Target: the ATP-PPase domain of glutamine-hydrolyzing GMP synthase from Aquifex aeolicus.

Target sequence: WEMGDFIHEKIEEIRKTVGDAKVIAALSGGVDSTVAAVLTHRAIGDKLHCFFIDHGLLRYKEREEVEKNLRSLGLPLTVVDASEEFLEKLKGVEDPEEKRKIIGRTFIEVFEREAKKIEGAEFLLQGTLYPDVVESAGIKGSAKIKTHHNVGGLPERMNLKLLEPFRELFKDEVRKIGKLLGVPEEILRR

Starting minibinder sequence: QDEITDDEIYGLIDQTIAFIRFLAQGPHFTDEEFDEVFDAIARHPLDPGPMRAAIERIIERQAAQ

Predicted complex (target, then binder):
């Protein structure tokens, strides 16, 4: 197997950073998380724990294609069937904006619950989405001390470090890497 | 149900996953601040700009207190 310049360097960097720990990844079926997961899997194998939260909201063919594409990449994927939980929370809700809020909040709840099941996890895999928010908002210096958990409470309860292999990349660079790693064009166009 | 497209669901979930990164690393958000971010995501499921702007406003408000 021949390594390109960046891909080879990132694989070695990921191995050195992760060591013997486990990495958690939630996959939406989008390009950034998928390419990051494929790269990380090539680096650390079964120490990567991927899950796809099946919320039951995609049209029939689209949901099957997402699962098929993710599995074809050889990822150690667990499909979390949360469809009943999402539908129950959406019961009786008519306003599309309110529905979207419920979907996002429910996703975080399911994510937290599933992530807690993976013992020995020290890292949360993140794509390159929105790196400017962290730096531009001055988060590095944390201006305030808070005594209460966020809704979900995920970071404080799990002690997860972030693994961000694409932090300094633009979207088109992530797509180029995905193509070299064999990510299907359907995902890359997202 | 018919008013939310697959693309909107993908965008909504991608933004939510990006927000989880921020929750793992950033300052503590109250329930009201959490709702403010999700209002932005819900109104603009295909555009992450408003989510970023909401997070920035919240952080600026926290720093001013």
């Amino acid at each position: 197997w021949e390594m390109g310049d960046f891909i080879h360097e990132k694989i070695e960097e990921i191995r050195k950073t992760v060591g013997d720990a486990k990495v958690i990844a939630a996959l939406s079926g989008g390009v950034d998380s998928t390419v990051a997961a494929v790269l990380t899997h090539r680096a650390i194998g079964d120490k990567l724990h991927c899950f796809f939260i099946d919320h039951g909201l995609l049209r029939y063919k689209e949901r099957e294609e997402v699962e098929k594409n993710l599995r074809s990449l050889g990822l150690p994927l667990t499909v979390v069937d949360a469809s009943e939980e999402f539908l129950e929370k959406l019961k009786g809700v008519e306003d599309p904006e309110e529905k979207r809020k419920i979907i996002g909040r429910t996703f975080i709840e399911v994510f937290e619950r599933e992530a807690k099941k993976i013992e020995g996890a020290e890292f949360l895999l993140q794509g390159t989405l929105y790196p400017d928010v962290v730096e531009s908002a001055g988060i590095k210096g944390s201006a305030k001390i808070k005594t209460h958990h966020n809704v979900g409470g995920l970071p404080e309860r799990m002690n997860l470090k972030l693994l961000e292999p694409f932090r300094e990349l633009f979207k088109d660079e992530v797509r180029k890497i995905g193509k070299l790693l064999g990510v299907p064009e359907e995902i890359l166009r997202r | 149900q018919d008013e939310i497209t697959d693309d909107e669901i993908y965008g909504l979930i991608d933004q939510t996953i990006a927000f989880i990164r921020f929750l793992a690393q950033g300052p503590h958000f109250t329930d009201e601040e959490f709702d403010e971010v999700f209002d932005a995501i819900a109104r603009h499921p295909l555009d992450p700009g408003p989510m970023r702007a909401a997070i920035e406003r919240i952080i600026e408000r926290q720093a001013a207190q």

All structures and binding effects here are computed predictions, not measurements.

## Variant 1: H28Q+A42Q

With H28Q+A42Q, predicted binding weakens. Binder loop residue H28 hydrogen-bonds to target H149 and N150, whereas Q28 meets target K146 in a shifted pose. In binder helix 2, Q42 keeps alanine's contacts with target E97, R100 and K101. This pair alone cannot separate the two effects, and the starting design remains the parent sequence.

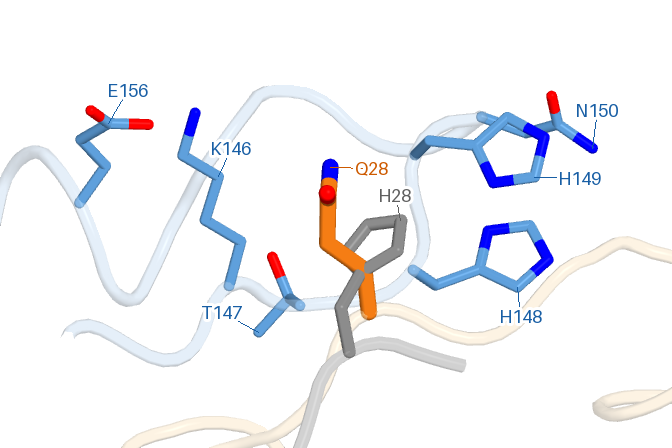
H28Q near target K146, H149 and N150, with the old side chain gray, the new one orange and target residues blue. Dashes in these pictures mark polar contacts in a single prediction; the discussion ignores those that don't recur across predictions.

## Variant 2: F29L+D31M

Here's the takeaway for F29L+D31M: predicted binding holds steady. Binder loop position 29 only grazes the target with either side chain. In helix 2, methionine rests against target H148 and V151, where aspartate made little contact. The added nonpolar contact brings no net benefit, and neither substitution is kept.

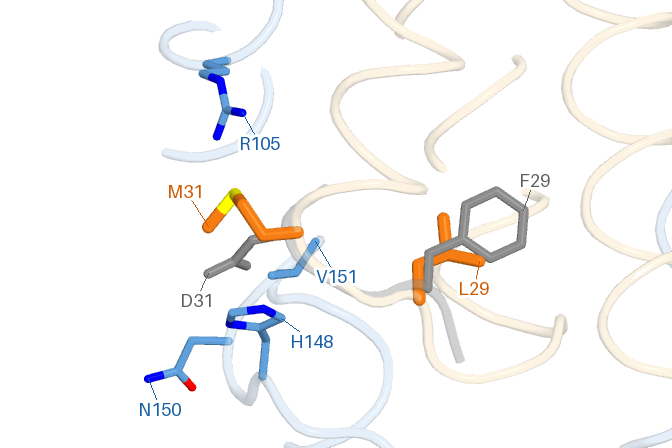
F29L+D31M near target H148, N150 and V151.

## Variant 3: H28Q

For H28Q alone, the predicted call is essentially no change in binding. The pose shifts, but glutamine still hydrogen-bonds with target H149 and N150. This suggests that the loss in variant 1 involves A42Q, alone or in combination, perhaps because a longer side chain fits poorly against the target helix. The parent sequence is unchanged.

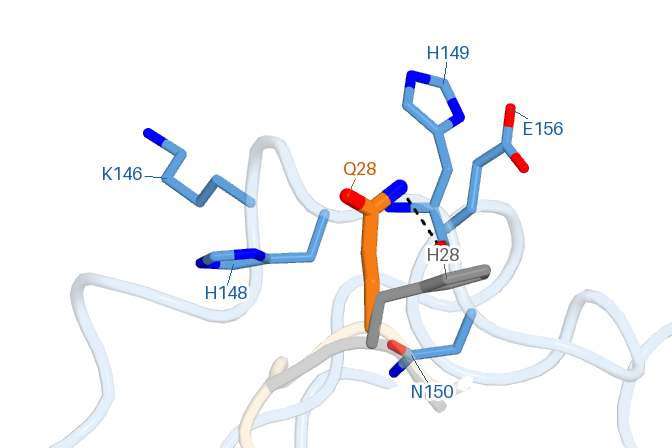
H28Q near target H148, H149 and N150.

## Variant 4: F22Y+F29P

With F22Y+F29P, predicted binding improves. F22 in binder helix 1 lies against target V133 and V134, yet neither Y22 nor P29 keeps a consistent target contact, so their own contacts do not explain the gain. Proline may stiffen the binder loop. Elsewhere, binder I13 gains contact with target H55, and binder R21 hydrogen-bonds to target T128. Both substitutions enter the parent sequence.

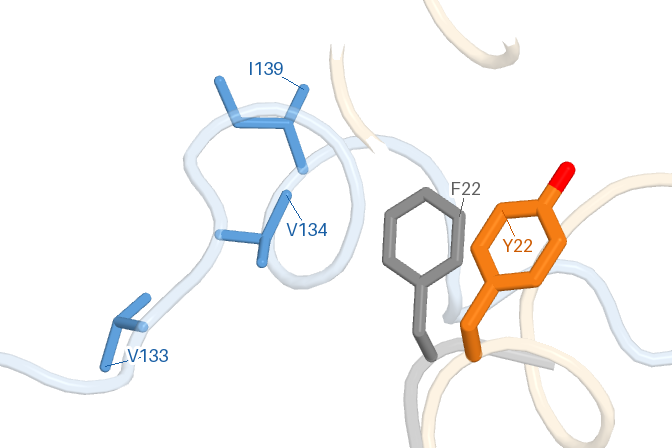
F22Y near target V133, V134 and I139.

## Variant 5: T16M+Q25W

The takeaway for T16M+Q25W is that modelled binding stays level. In binder helix 1, M16 touches target G104, F107 and I108 just as threonine does. In the loop, W25 spreads over target E135 and I139 through S142 but gives up glutamine's hydrogen bonds to target R157 and L160. These changes may offset each other, and the pair is not carried forward.

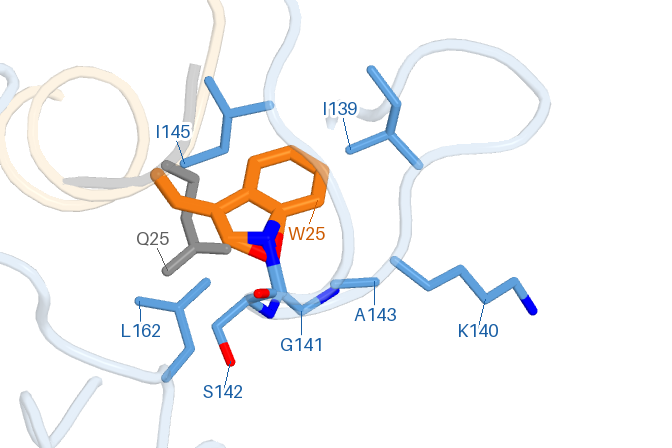
Q25W near target I139, K140, G141, S142 and L162.

## Variant 6: Y10F

The predicted call on Y10F is reduced binding. Y10 in binder helix 1 hydrogen-bonds to target E62 and lies against L58 and R190. Phenylalanine touches target L58 and V66 but cannot form that bond, and the pose moves. Since only the hydroxyl is removed, it probably helps position this end of the helix. Y10 stays.

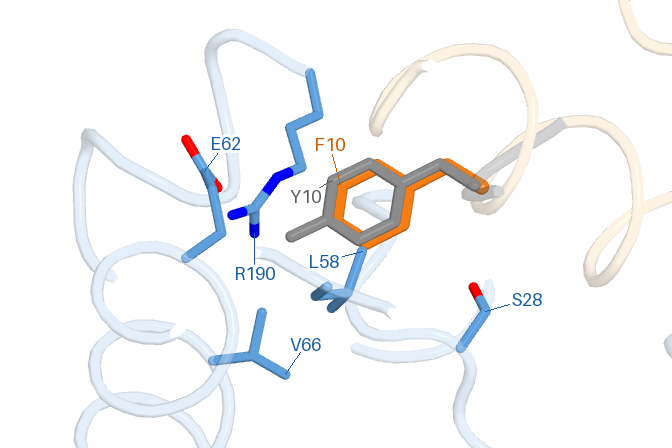
Y10F near target L58, E62, V66 and R190.

## Variant 7: I17T+R43H

With I17T+R43H, computed binding weakens and the pose shifts. Binder I17 sits against target A26, S28 and F107, packing that the smaller, more polar threonine largely loses. In binder helix 2, H43 makes a hydrogen bond to target E97 in place of arginine's salt bridge. Either change could be responsible, and both are dropped.

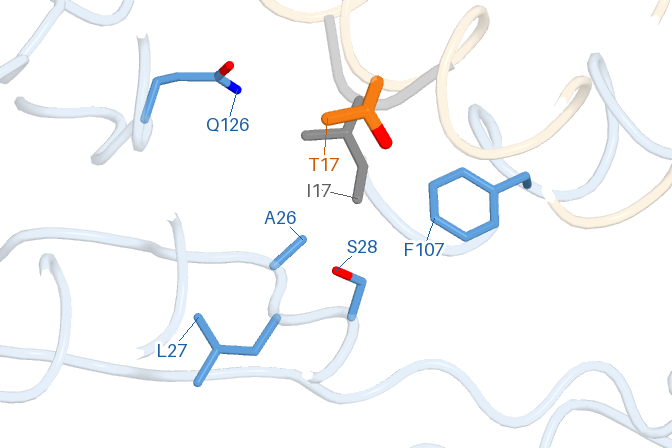
I17T near target A26, S28, F107 and Q126.

## Variant 8: D6Y

Here's the takeaway for D6Y: predicted binding deteriorates. Early in binder helix 1, D6 hydrogen-bonds to the backbone of target R59, despite lying near the negative charge of target E62. Tyrosine removes that charge conflict and still touches target L58 and R59, but loses the bond. The bond may matter more than the repulsion, and D6 stays.

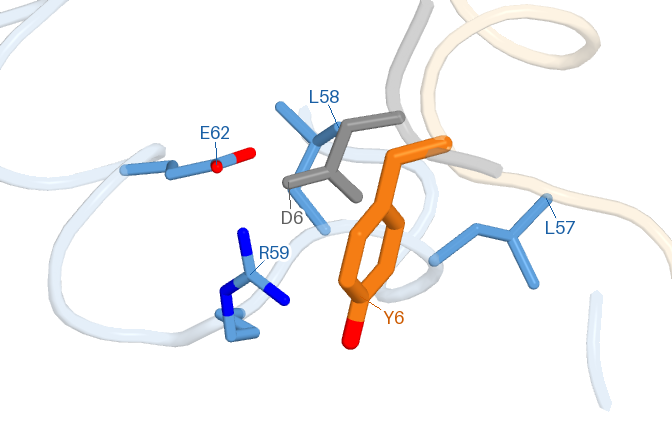
D6Y near target L58, R59 and E62.

## Variant 9: I20L+T30S

For I20L+T30S, the prediction is little effect on binding. I20 in binder helix 1 contacts target F107, I108 and F111, while the differently branched leucine keeps only F111. In the binder loop, S30 picks up target V151. The effects may be small or may cancel, and the parent sequence stands.

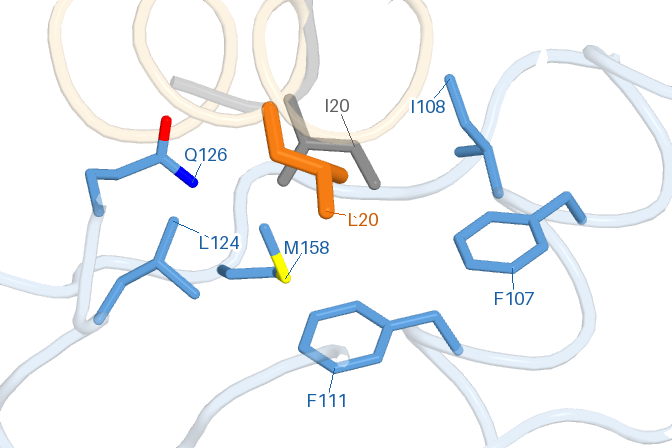
I20L near target F107, I108 and F111.

## Variant 10: I59A

With I59A, predicted binding improves slightly. I59 in binder helix 3 rests on target S136, whereas alanine only brushes S136 and A137. A bulky hydrophobic group may be unhelpful beside that serine, though the contacts offer no clear explanation. I59A joins the parent sequence.

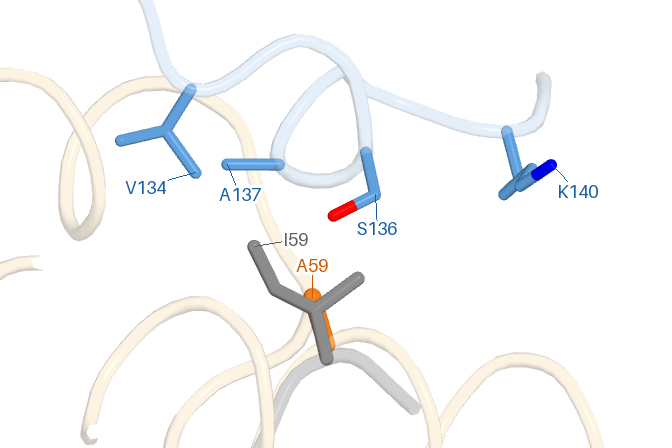
I59A near target S136 and A137.

## Variant 11: Q25Y+R52H

The takeaway for Q25Y+R52H is that modelled binding deteriorates. Binder Y25 still touches target I139 and L162, but hydrogen-bonds to A143 instead of R157. In binder helix 3, H52 meets target E135 and loses arginine's salt bridge to D132 and contact with V134. The cost cannot be assigned to one substitution, and neither is kept.

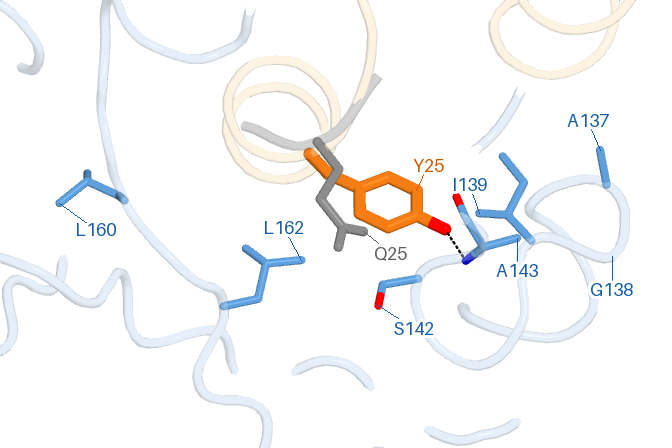
Q25Y near target I139, S142, A143 and L162.

## Variant 12: I9K

The predicted call on I9K is sharply reduced binding. I9 in binder helix 1 nestles against target L57 and L58. Lysine reaches both and even hydrogen-bonds to the L57 backbone, but placing a charge against these leucines is probably costly. Nearby, binder D6 loses its bond to target R59. I9 stays.

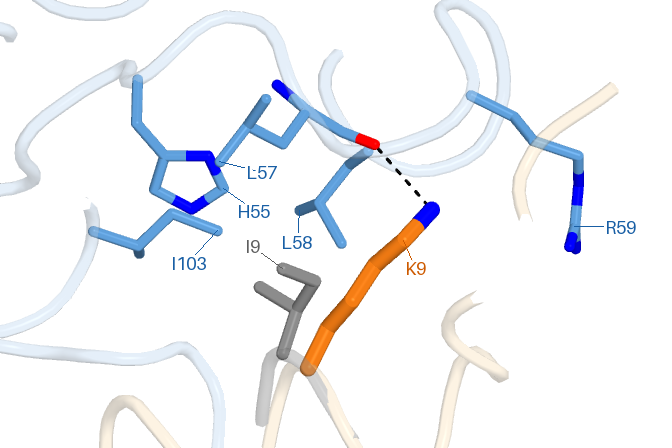
I9K near target L57, L58 and R59.

## Variant 13: R21M+Y22I

With R21M+Y22I, computed binding weakens. In binder helix 1, methionine retains contact with target Q126 and L162 but cannot replace arginine's salt bridge to E164. Binder I22 adds nonpolar contacts with target V133, V134, A137 and I139, and the pose shifts. The lost charge pair is a plausible cause, but it is not tested alone. Both substitutions are dropped.

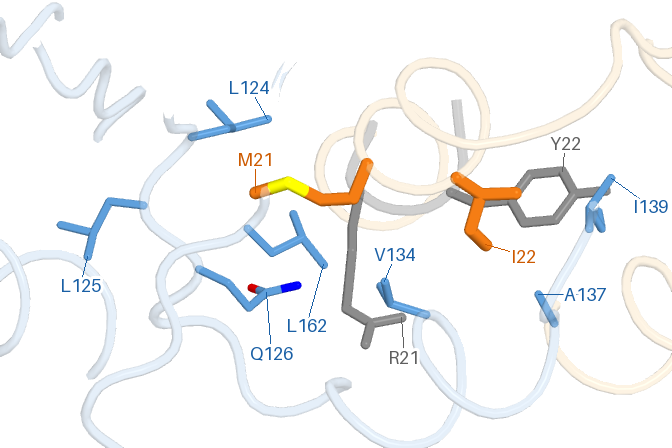
R21M+Y22I near target Q126, V134, I139 and L162.

## Variant 14: Q25S+H28I

Here's the takeaway for Q25S+H28I: predicted binding deteriorates greatly. In the parent sequence, loop residues Q25 and H28 hydrogen-bond to target R157 and P155, respectively. S25 bonds instead to target H148 and N150, and I28 to target G152, all through the binder backbone. The pose moves and helix 1 loses some packing, suggesting that the altered loop disturbs the wider interface. Neither is kept.

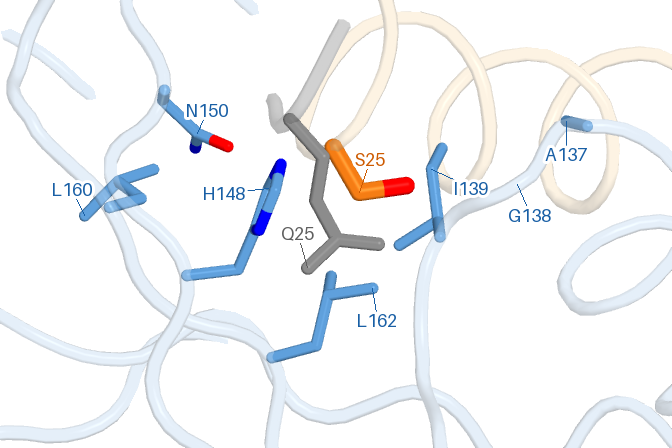
Q25S near target I139, H148, N150 and L162.

## Variant 15: F38L

For F38L, the predicted call is slightly enhanced binding. In binder helix 2, leucine keeps phenylalanine's contacts with target G104 and R105 and exchanges I108 for K101. The smaller hydrophobic side chain may sit more comfortably along this target helix. F38L is carried forward.

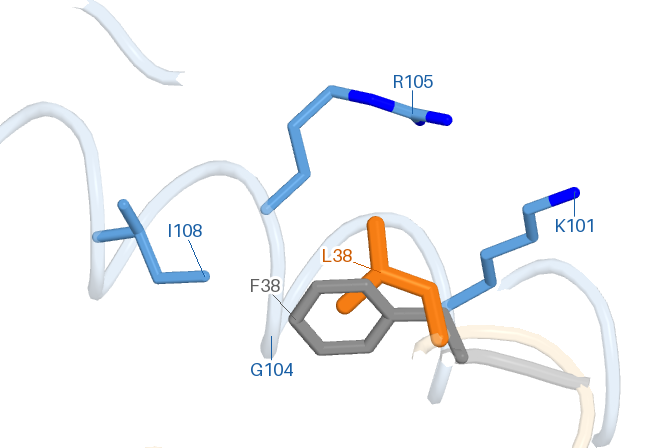
F38L near target K101, G104, R105 and I108.

## Variant 16: I20L+L38Q

With I20L+L38Q, predicted binding holds steady. Binder L20 keeps target I108 and F111 but loses F107. Binder Q38 trades leucine's packing for a hydrogen bond to the backbone of target R105, so this position appears to tolerate a polar group that finds a partner. The parent sequence keeps I20 and L38.

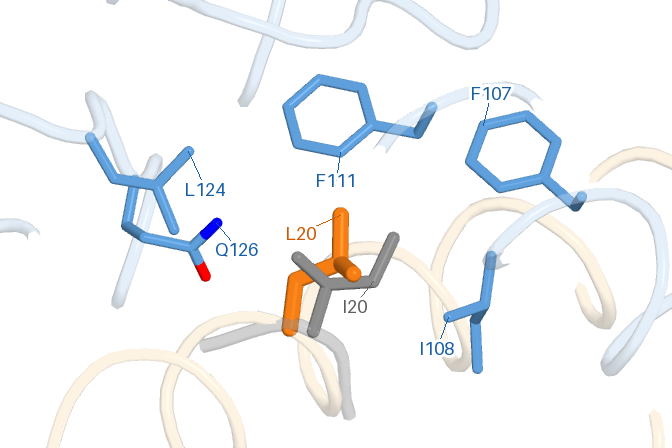
I20L near target F107, I108 and F111.

## Variant 17: A18Y+R52N

The takeaway for A18Y+R52N is a slight improvement in predicted binding. A18 in binder helix 1 scarcely reaches target Q126, while tyrosine extends to hydrogen-bond with the backbone of target D132. In helix 3, N52 keeps target V134 but gives up arginine's salt bridge to D132. The new bond may compensate, though neither substitution is tested alone. Both are kept.

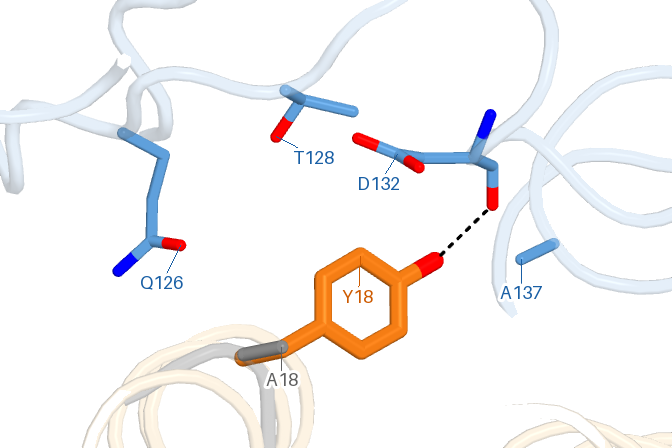
A18Y near target Q126, T128 and D132.

## Final design and target preferences

The best design carries A18Y+F22Y+F29P+F38L+R52N+I59A. Its interface is modelled with confidence, and it is predicted to bind far better than the start.

Final sequence: QDEITDDEIYGLIDQTIYFIRYLAQGPHPTDEEFDEVLDAIARHPLDPGPMNAAIERIAERQAAQ

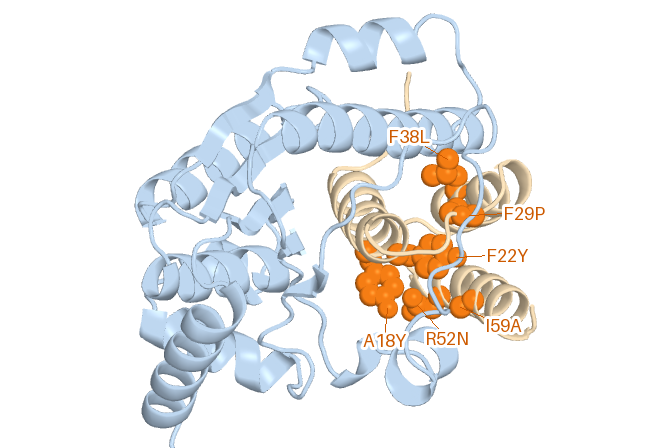
The whole final complex, with the target pale blue, the binder pale orange and side chains that differ from the start as orange spheres.

The predictions favor a hydrophobic face on binder helix 1: I9 against target L57 and L58, I13 against H55 and F107, I17 against A26 and F107, and isoleucine or leucine at 20 against F111. Polar anchors flank it, with binder D6 bonding to the target R59 backbone, Y10 to target E62, and R21 to target E164.

On helix 2, the favored design has a small A42 and a medium-sized L38, while D35, D39 and R43 complement the charges of target R105, K101 and E97. Elsewhere in the binder, the predictions favor Y22 with P29 and, more mildly, A59 and Y18 with N52.

The changes most clearly disfavored are lysine at binder position 9 and the loop pair Q25S+H28I. The predictions also argue against removing the hydrogen-bonding groups of D6 or Y10 and, on evidence from pairs only, against a polar residue at 17, an uncharged one at 21 or a larger one at 42. Extra contact alone does not reliably improve predicted binding.